User: What is the target, and where does the nanobody sit on it?

Target sequence: MGLTKIRFHLEVDEDGWPPAESEGLWAEPLGDGRFRVDNTPWFVRGISAEDTVKAAPGADGVLWFMETLERSGHQTIRVIPRTDGPLNGDQQLVLDAFAPLGVAGEGFSQALRIVALDIDRDADLAAVKKLCIDGEADGRWHYEEGSVTSEWLAI

Starting nanobody: EVQLVESGGGVVQPGGSLRLSCAASGFSISDYVMYWYRQAAGIERELIASILSDDYIYYVDSVKGRFTISRDNSENTMYLQMNSLRAEDTGLYYCAAGKLDEFGRILIDYWGQGTLVTVSS

This is the structural model for those sequences.
Amino acid sequence: MGLTKIRFHLEVDEDGWPPAESEGLWAEPLGDGRFRVDNTPWFVRGISAEDTVKAAPGADGVLWFMETLERSGHQTIRVIPRTDGPLNGDQQLVLDAFAPLGVAGEGFSQALRIVALDIDRDADLAAVKKLCIDGEADGRWHYEEGSVTSEWLAI
Amino acid sequence: EVQLVESGGGVVQPGGSLRLSCAASGFSISDYVMYWYRQAAGIERELIASILSDDYIYYVDSVKGRFTISRDNSENTMYLQMNSLRAEDTGLYYCAAGKLDEFGRILIDYWGQGTLVTVSS
Repeated sequence: MGLTKIRFHLEVDEDGWPPAESEGLWAEPLGDGRFRVDNTPWFVRGISAEDTVKAAPGADGVLWFMETLERSGHQTIRVIPRTDGPLNGDQQLVLDAFAPLGVAGEGFSQALRIVALDIDRDADLAAVKKLCIDGEADGRWHYEEGSVTSEWLAI
Repeated sequence: EVQLVESGGGVVQPGGSLRLSCAASGFSISDYVMYWYRQAAGIERELIASILSDDYIYYVDSVKGRFTISRDNSENTMYLQMNSLRAEDTGLYYCAAGKLDEFGRILIDYWGQGTLVTVSS
């Protein structure tokens, strides 16, 4: 497999969030210190799947993110099902709700119950955003925009 | 009955090492973010390290490179290896377990009672 891991620094606030100094994302090497991101972040902001990034090894030999070179047009949306709502904190029900819109995602099954959604360029962004908003309004979940395009923002 | 019980504290000279343990009962630590806090005299309790998994770990700057947090889910126990101890590391060390609430905030559900670490020359 031609994938390698790039680490991204995280800023941890005074309450300990996020509970990590860095996050590793898998990426395909493109040459000359360029990589295509292969998965969707749990914590990193401003990065989406298929983005082209620059990374370089540090003194420890770990590849560290330096900058985004090219945006893929994918959105990164994170959803946390509410434990006091109709989904009872169930991450699979979040995935089930978005699947009819062609949106793929993955649940982070430990203490945090985060679902990371990868919304590709061909998705019906208005329908996806409406579902996000409706689910928040009716108590199914909270959501955040981890990395979104100006087209998404204009909806 | 839910409990977190710290052990391993003691008196050590500067430059020495200690290994703290936090044994949990009544719940599974695999469902939580686990934390170490410390409290020196006259200072508010401070977060020094957290672990969600082996891939998601945080340390405060003052302990980076000297302290290592780890967990063993099969023994339901978290650890803190403390090397190159300094006088300013003296304090009461607490373990804690937290979950994500519906607003994305980590709330501590359980606190241990603390174990005392004294670093003195």

Model: The target is a DUF4265 domain-containing protein from Actinomycetes. The site spans strands and loops. The binder's CDR2 loop lies against target residues including A20, E21, F43 and F108, while CDR3 reaches target W17, I80, L112 and H142. Numbering is sequential along each chain, rather than following an antibody scheme. Every structure and effect described here comes from computational prediction, not measurement.

User: With the best design so far as the parent sequence, tell me what the binder mutation D31N does to affinity.

Model: It leaves predicted affinity about unchanged. In CDR1, D31 only grazes target A111, whereas N31 forms a backbone-to-backbone hydrogen bond with it. Elsewhere, binder Y58 loses its packing on target E21, and binder L100 its backbone hydrogen bond to target R113. These changes may cancel out, and D31 stays.

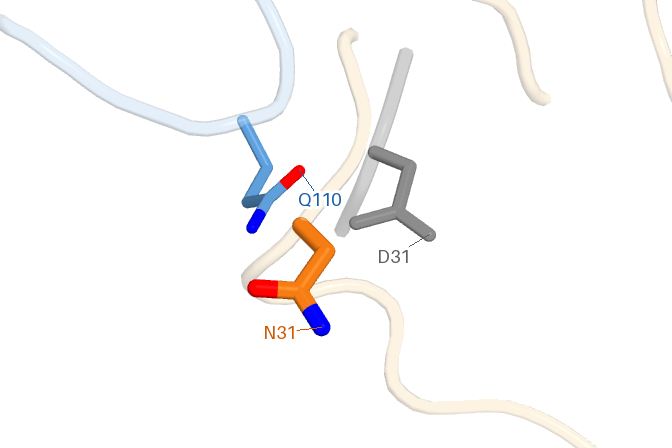
D31N beside target Q110, with the old side chain gray, the new one orange and the target blue. Each close-up shows one of several predicted models, with close polar atoms joined by dashes; the text goes by what most predictions agree on, which may be fewer bonds.

User: How should the Y32R candidate rank against the parent sequence?

Model: About level in predicted binding, so it is not kept. Both tyrosine and arginine merely brush target A111 from CDR1, suggesting a peripheral position. Other contacts shift with little net effect: binder E102 gains packing on target I80, for instance, while binder Y58 loses target A20 and E21.

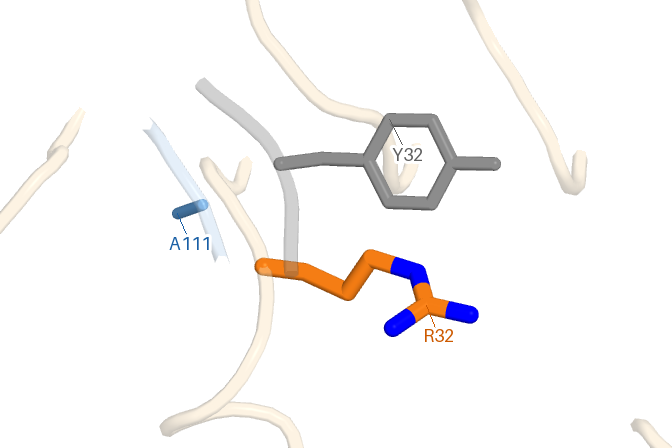
Y32R beside target A111.

User: What happens to affinity when Y56R is introduced?

Model: Predicted affinity falls sharply. In CDR2, Y56 nestles against target A20, E23, W42, F43 and F108 and hydrogen-bonds to W42. The arginine candidate cannot be placed reliably, so its contacts are unknown. A flexible, charged side chain probably suits this largely nonpolar patch poorly.

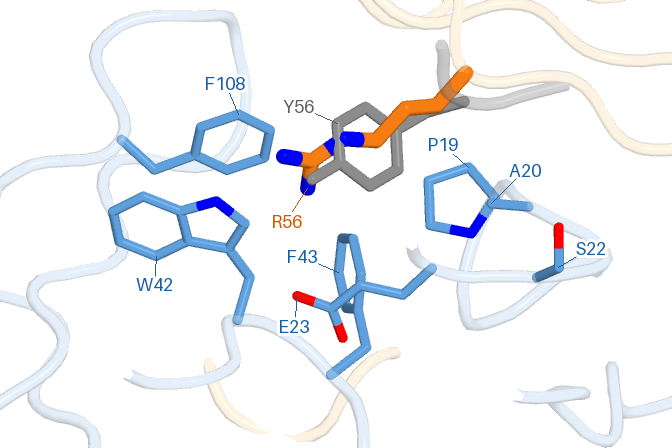
Y56R laid onto the earlier design's pose, with target A20, E23, W42, F43 and F108.

User: What is your verdict on E102N: a help, a hindrance, or neither?

Model: A large help to predicted binding. In CDR3, E102 rests against target R82 and H142 but brings its negative charge near target D84. N102 keeps the R82 contact and hydrogen-bonds to target D84 and T83, including the T83 backbone. Binder L100 also gains packing on target I114, and binder F103 on target R82. Trading repulsion for hydrogen bonds plausibly explains the gain. This candidate becomes the parent sequence.

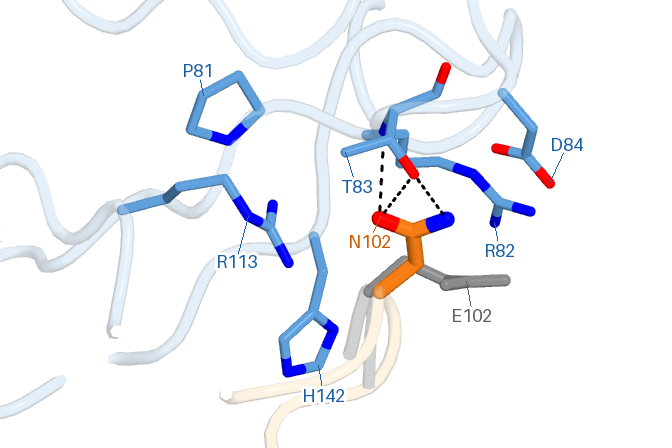
E102N with target R82, T83, D84 and H142.

User: Is it true that Y58D leaves binding unaffected?

Model: No, predicted binding drops steeply. In CDR2, Y58 lies against target V12, A20 and E21. Aspartate reaches the same residues, but offers much less nonpolar surface and sets a negative charge beside target E21. Both may contribute, and tyrosine stays.

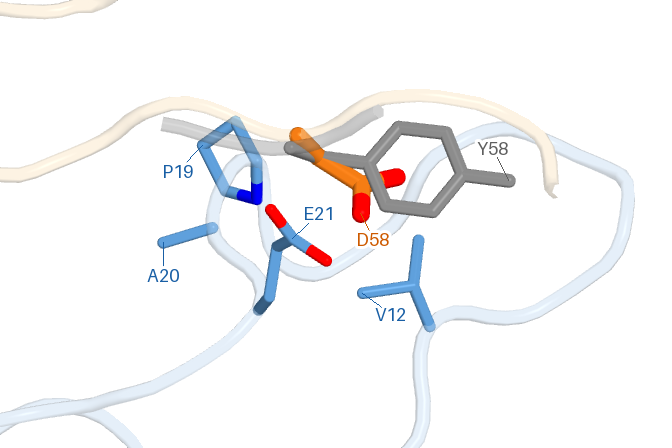
Y58D with target V12, P19, A20 and E21.

User: Tell me what Y56E does to affinity.

Model: It greatly lowers predicted affinity. In the current parent sequence, Y56 contacts target A20, E23, F43 and F108. The glutamate candidate has no trustworthy bound structure to compare. Since arginine also fares badly, losing the ring probably matters more than the sign of the charge.

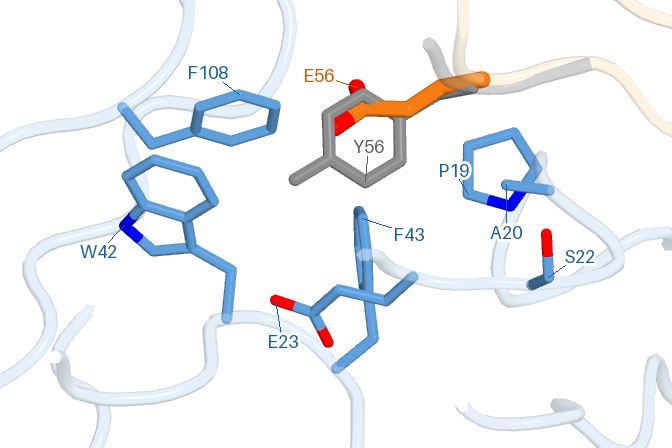
Y56E with target A20, E23, F43 and F108.

User: How should D55E rank against the parent sequence?

Model: Above it in predicted binding. In CDR2, D55 makes a backbone hydrogen bond to target R7, whereas E55 forms salt bridges with target K5 and R7. Glutamate carries the same charge one methylene farther out, which likely brings it within reach of this basic pair. E55 is carried forward alongside N102.

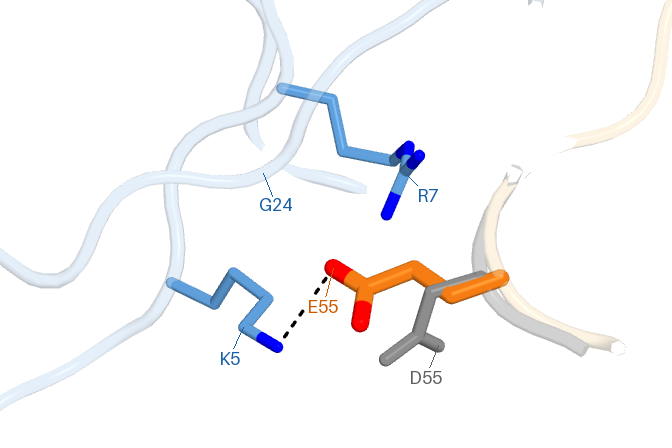
D55E with target K5, R7 and G24.

User: What happens to affinity with Y56L?

Model: Modelled affinity falls. Leucine keeps tyrosine's contacts with target A20, F43 and F108 but loses E23. Hydrophobic character alone seems unable to replace the reach and flat face of tyrosine, so the parent sequence stands.

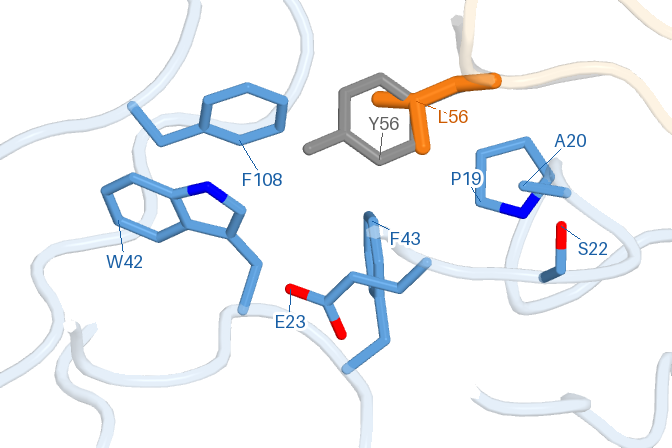
Y56L with target A20, E23, F43 and F108.

User: Is Y56W a help, a hindrance, or neither?

Model: A hindrance, by prediction. Tryptophan retains tyrosine's contacts with target A20, E23, F43 and F108 and adds W42. However, binder E55 loses its salt bridges to target K5 and R7, and binder V33 comes away from target P19. The larger ring may fit only at its neighbours' expense, and it is not kept.

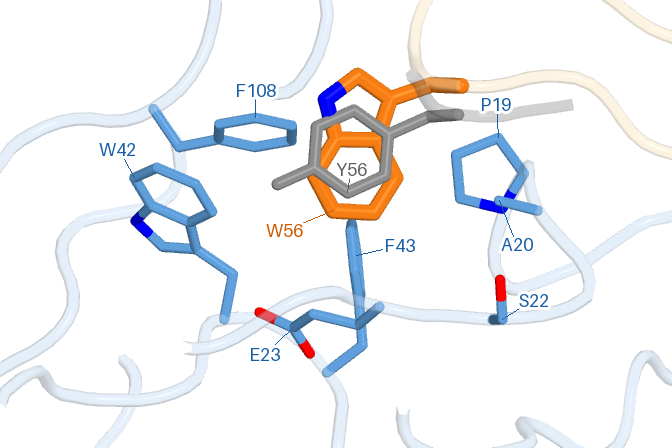
Y56W with target A20, E23, W42, F43 and F108.

User: Is it true that Y56H leaves binding unaffected?

Model: No, binding is expected to drop. Histidine touches target A20 and F108 but gives up E23 and F43, and binder E55 loses its salt bridge to target R7. The smaller, more polar ring probably covers this patch less well, so Y56 remains.

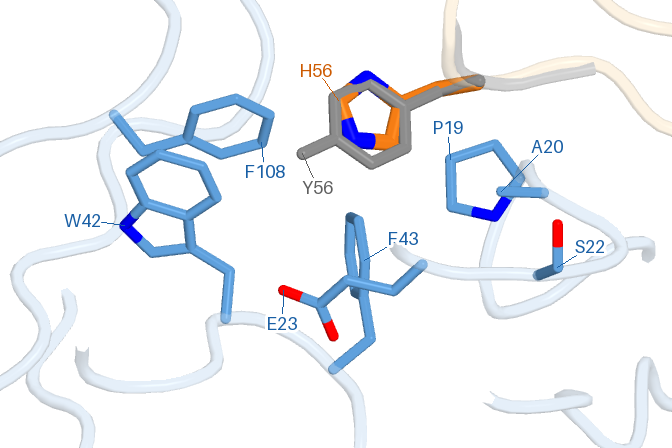
Y56H with target A20, E23, F43 and F108.

User: Tell me what Y58K does to affinity.

Model: It lowers computed affinity severely. Like tyrosine, lysine contacts target V12, A20 and E21, but the salt bridge from binder E55 to target R7 disappears. A positive charge might look attractive near target E21, yet both charges fare badly here, suggesting that this surface prefers the broad, uncharged ring.

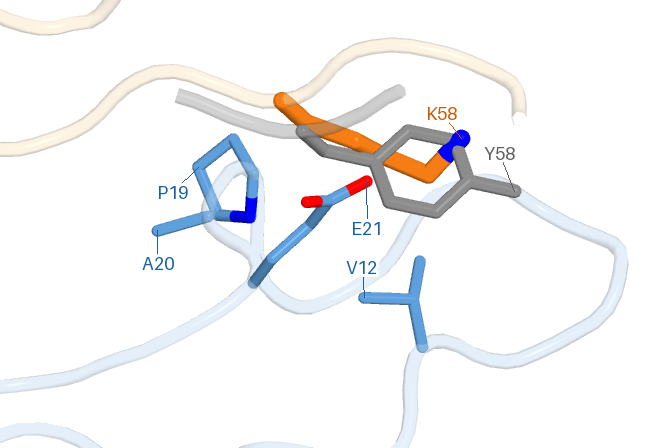
Y58K with target V12, P19, A20 and E21.

User: Where does D101K rank against the parent sequence?

Model: Above it in predicted binding. In CDR3, D101 makes a backbone hydrogen bond to target R113, while K101 only skims target I80, T83 and H142. Those light contacts do not explain the gain, which may be indirect. Binder D31 gains packing on target Q110 and a backbone-to-backbone hydrogen bond with target A111. Binder N102 leaves target R82 and T83 and hydrogen-bonds to target H142. K101 joins E55 and N102 in the parent sequence.

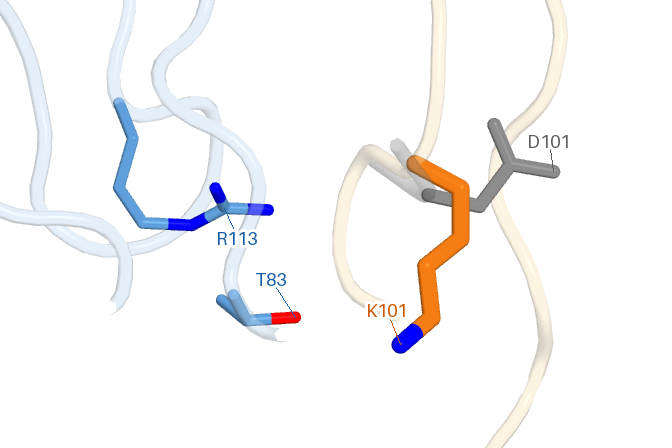
D101K with target T83 and R113.

User: What happens to affinity when K99Q is introduced?

Model: Predicted affinity holds roughly steady. In CDR3, K99 has only glancing contact with target Q110 and A111. Glutamine touches these and target R113 just as lightly, so neither side chain appears to contribute much. K99 stays.

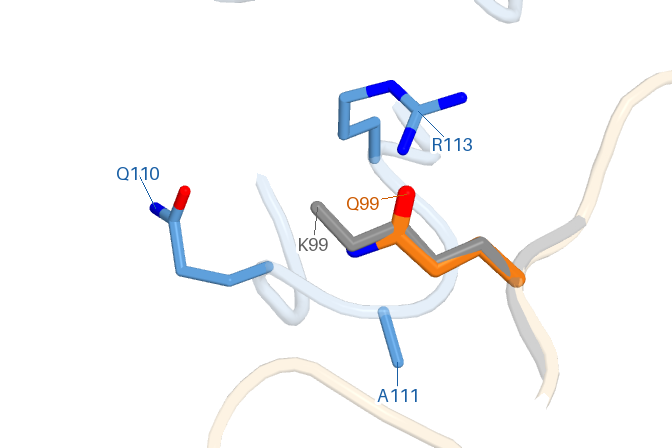
K99Q with target Q110, A111 and R113.

User: What is your verdict on Y56I?

Model: A major hindrance to predicted binding. Isoleucine keeps target A20 and F108 but loses E23 and F43. Binder V33 also loses target P19, and binder E55 its salt bridges to target K5 and R7. Branching close to the backbone may make isoleucine harder to accommodate than leucine, and it is not kept.

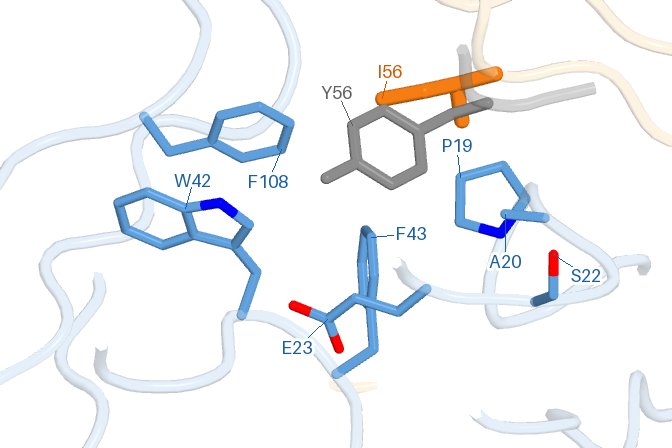
Y56I with target A20, E23, F43 and F108.

User: Is it true that N102M leaves binding unaffected?

Model: Yes, essentially unaffected in the prediction. Binder N102 rests on target H142 and hydrogen-bonds to it, while methionine keeps only the packing. That bond therefore seems dispensable, and the earlier gain here may owe more to removing glutamate's charge than to asparagine itself. N102 stays.

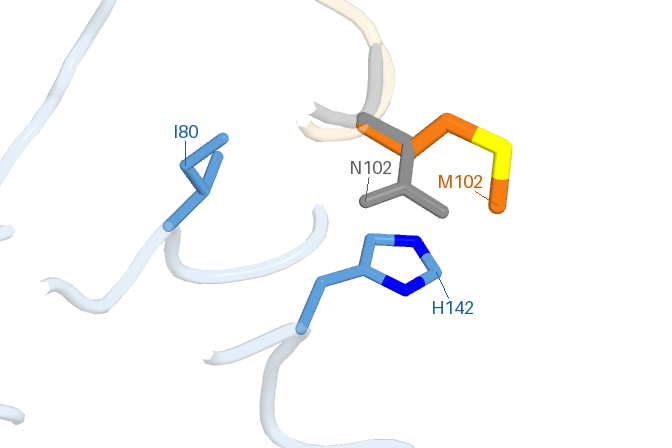
N102M with target I80 and H142.

User: Tell me what F103R does to affinity.

Model: It lowers predicted affinity sharply. In CDR3, F103 lies across target R78, V79, I80, I114, H142, Y143 and E144. Arginine forms a salt bridge with target E136 and a hydrogen bond to the target Y143 backbone, but retains packing only on E144. Binder L100 also loses target I114, although binder I106 gains target L112. The new polar contacts apparently cannot repay the lost packing, so F103 remains.

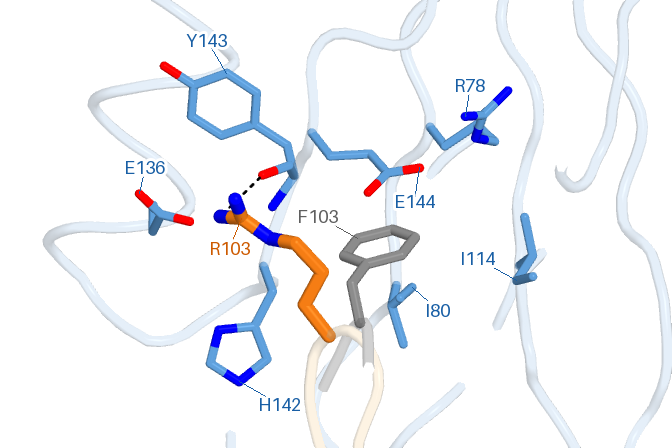
F103R with target R78, I80, I114, E136, H142, Y143 and E144.

User: How should I57R rank against the parent sequence?

Model: About level in modelled binding, so I57 stays. Either residue at this CDR2 position forms a backbone-to-backbone hydrogen bond with target E21. A main-chain contact needs no particular side chain, which probably explains the tolerance.

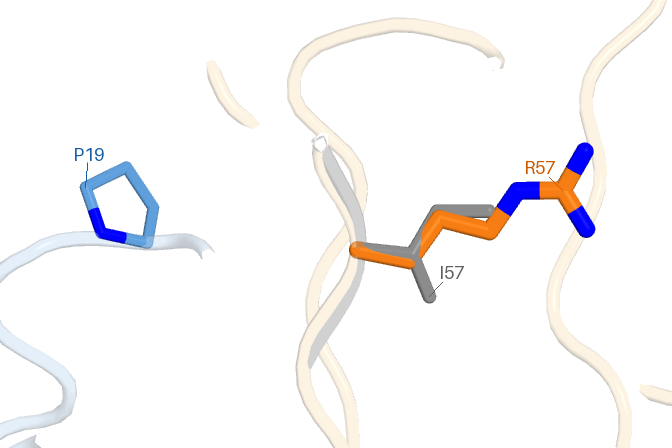
I57R beside target P19.

User: Which candidate ranks best overall?

Model: The one combining D55E, D101K and E102N. Its predicted binding is far better than the starting design's, and its interface is modelled with confidence.

Its sequence is: EVQLVESGGGVVQPGGSLRLSCAASGFSISDYVMYWYRQAAGIERELIASILSDEYIYYVDSVKGRFTISRDNSENTMYLQMNSLRAEDTGLYYCAAGKLKNFGRILIDYWGQGTLVTVSS

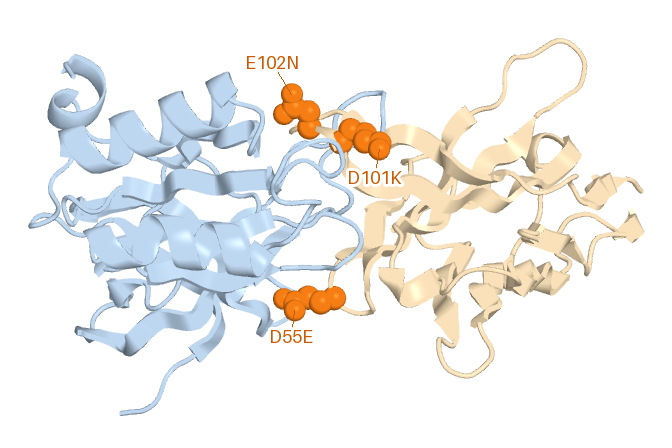
The whole final complex, with the target pale blue, the binder pale orange and side chains that differ from the start as orange spheres.

User: What does this target want from a binder?

Model: The predictions favor aromatic side chains at three binder positions: Y56 against target A20, E23, F43 and F108, Y58 against target V12, A20 and E21, and F103 on the strands around target I80 and H142. Binder L52 and L100 add nonpolar packing around target L112, though neither is varied here. Backbone hydrogen bonds link binder I57 and Y59 to target E21, and binder D31 and L100 to target A111.

Around that core, the predictions favor glutamate at binder position 55, long enough to reach target K5 and R7, lysine over aspartate at 101, and an uncharged residue such as asparagine or methionine at 102. Binder positions 31, 32, 57 and 99 each tolerate the one mutation tried.

They argue against an acid at binder position 102 near target D84, and against trading any of the three aromatic rings for a charged side chain, even when a salt bridge results. At binder position 56, other rings and aliphatic side chains also fall short, so tyrosine is the residue to keep.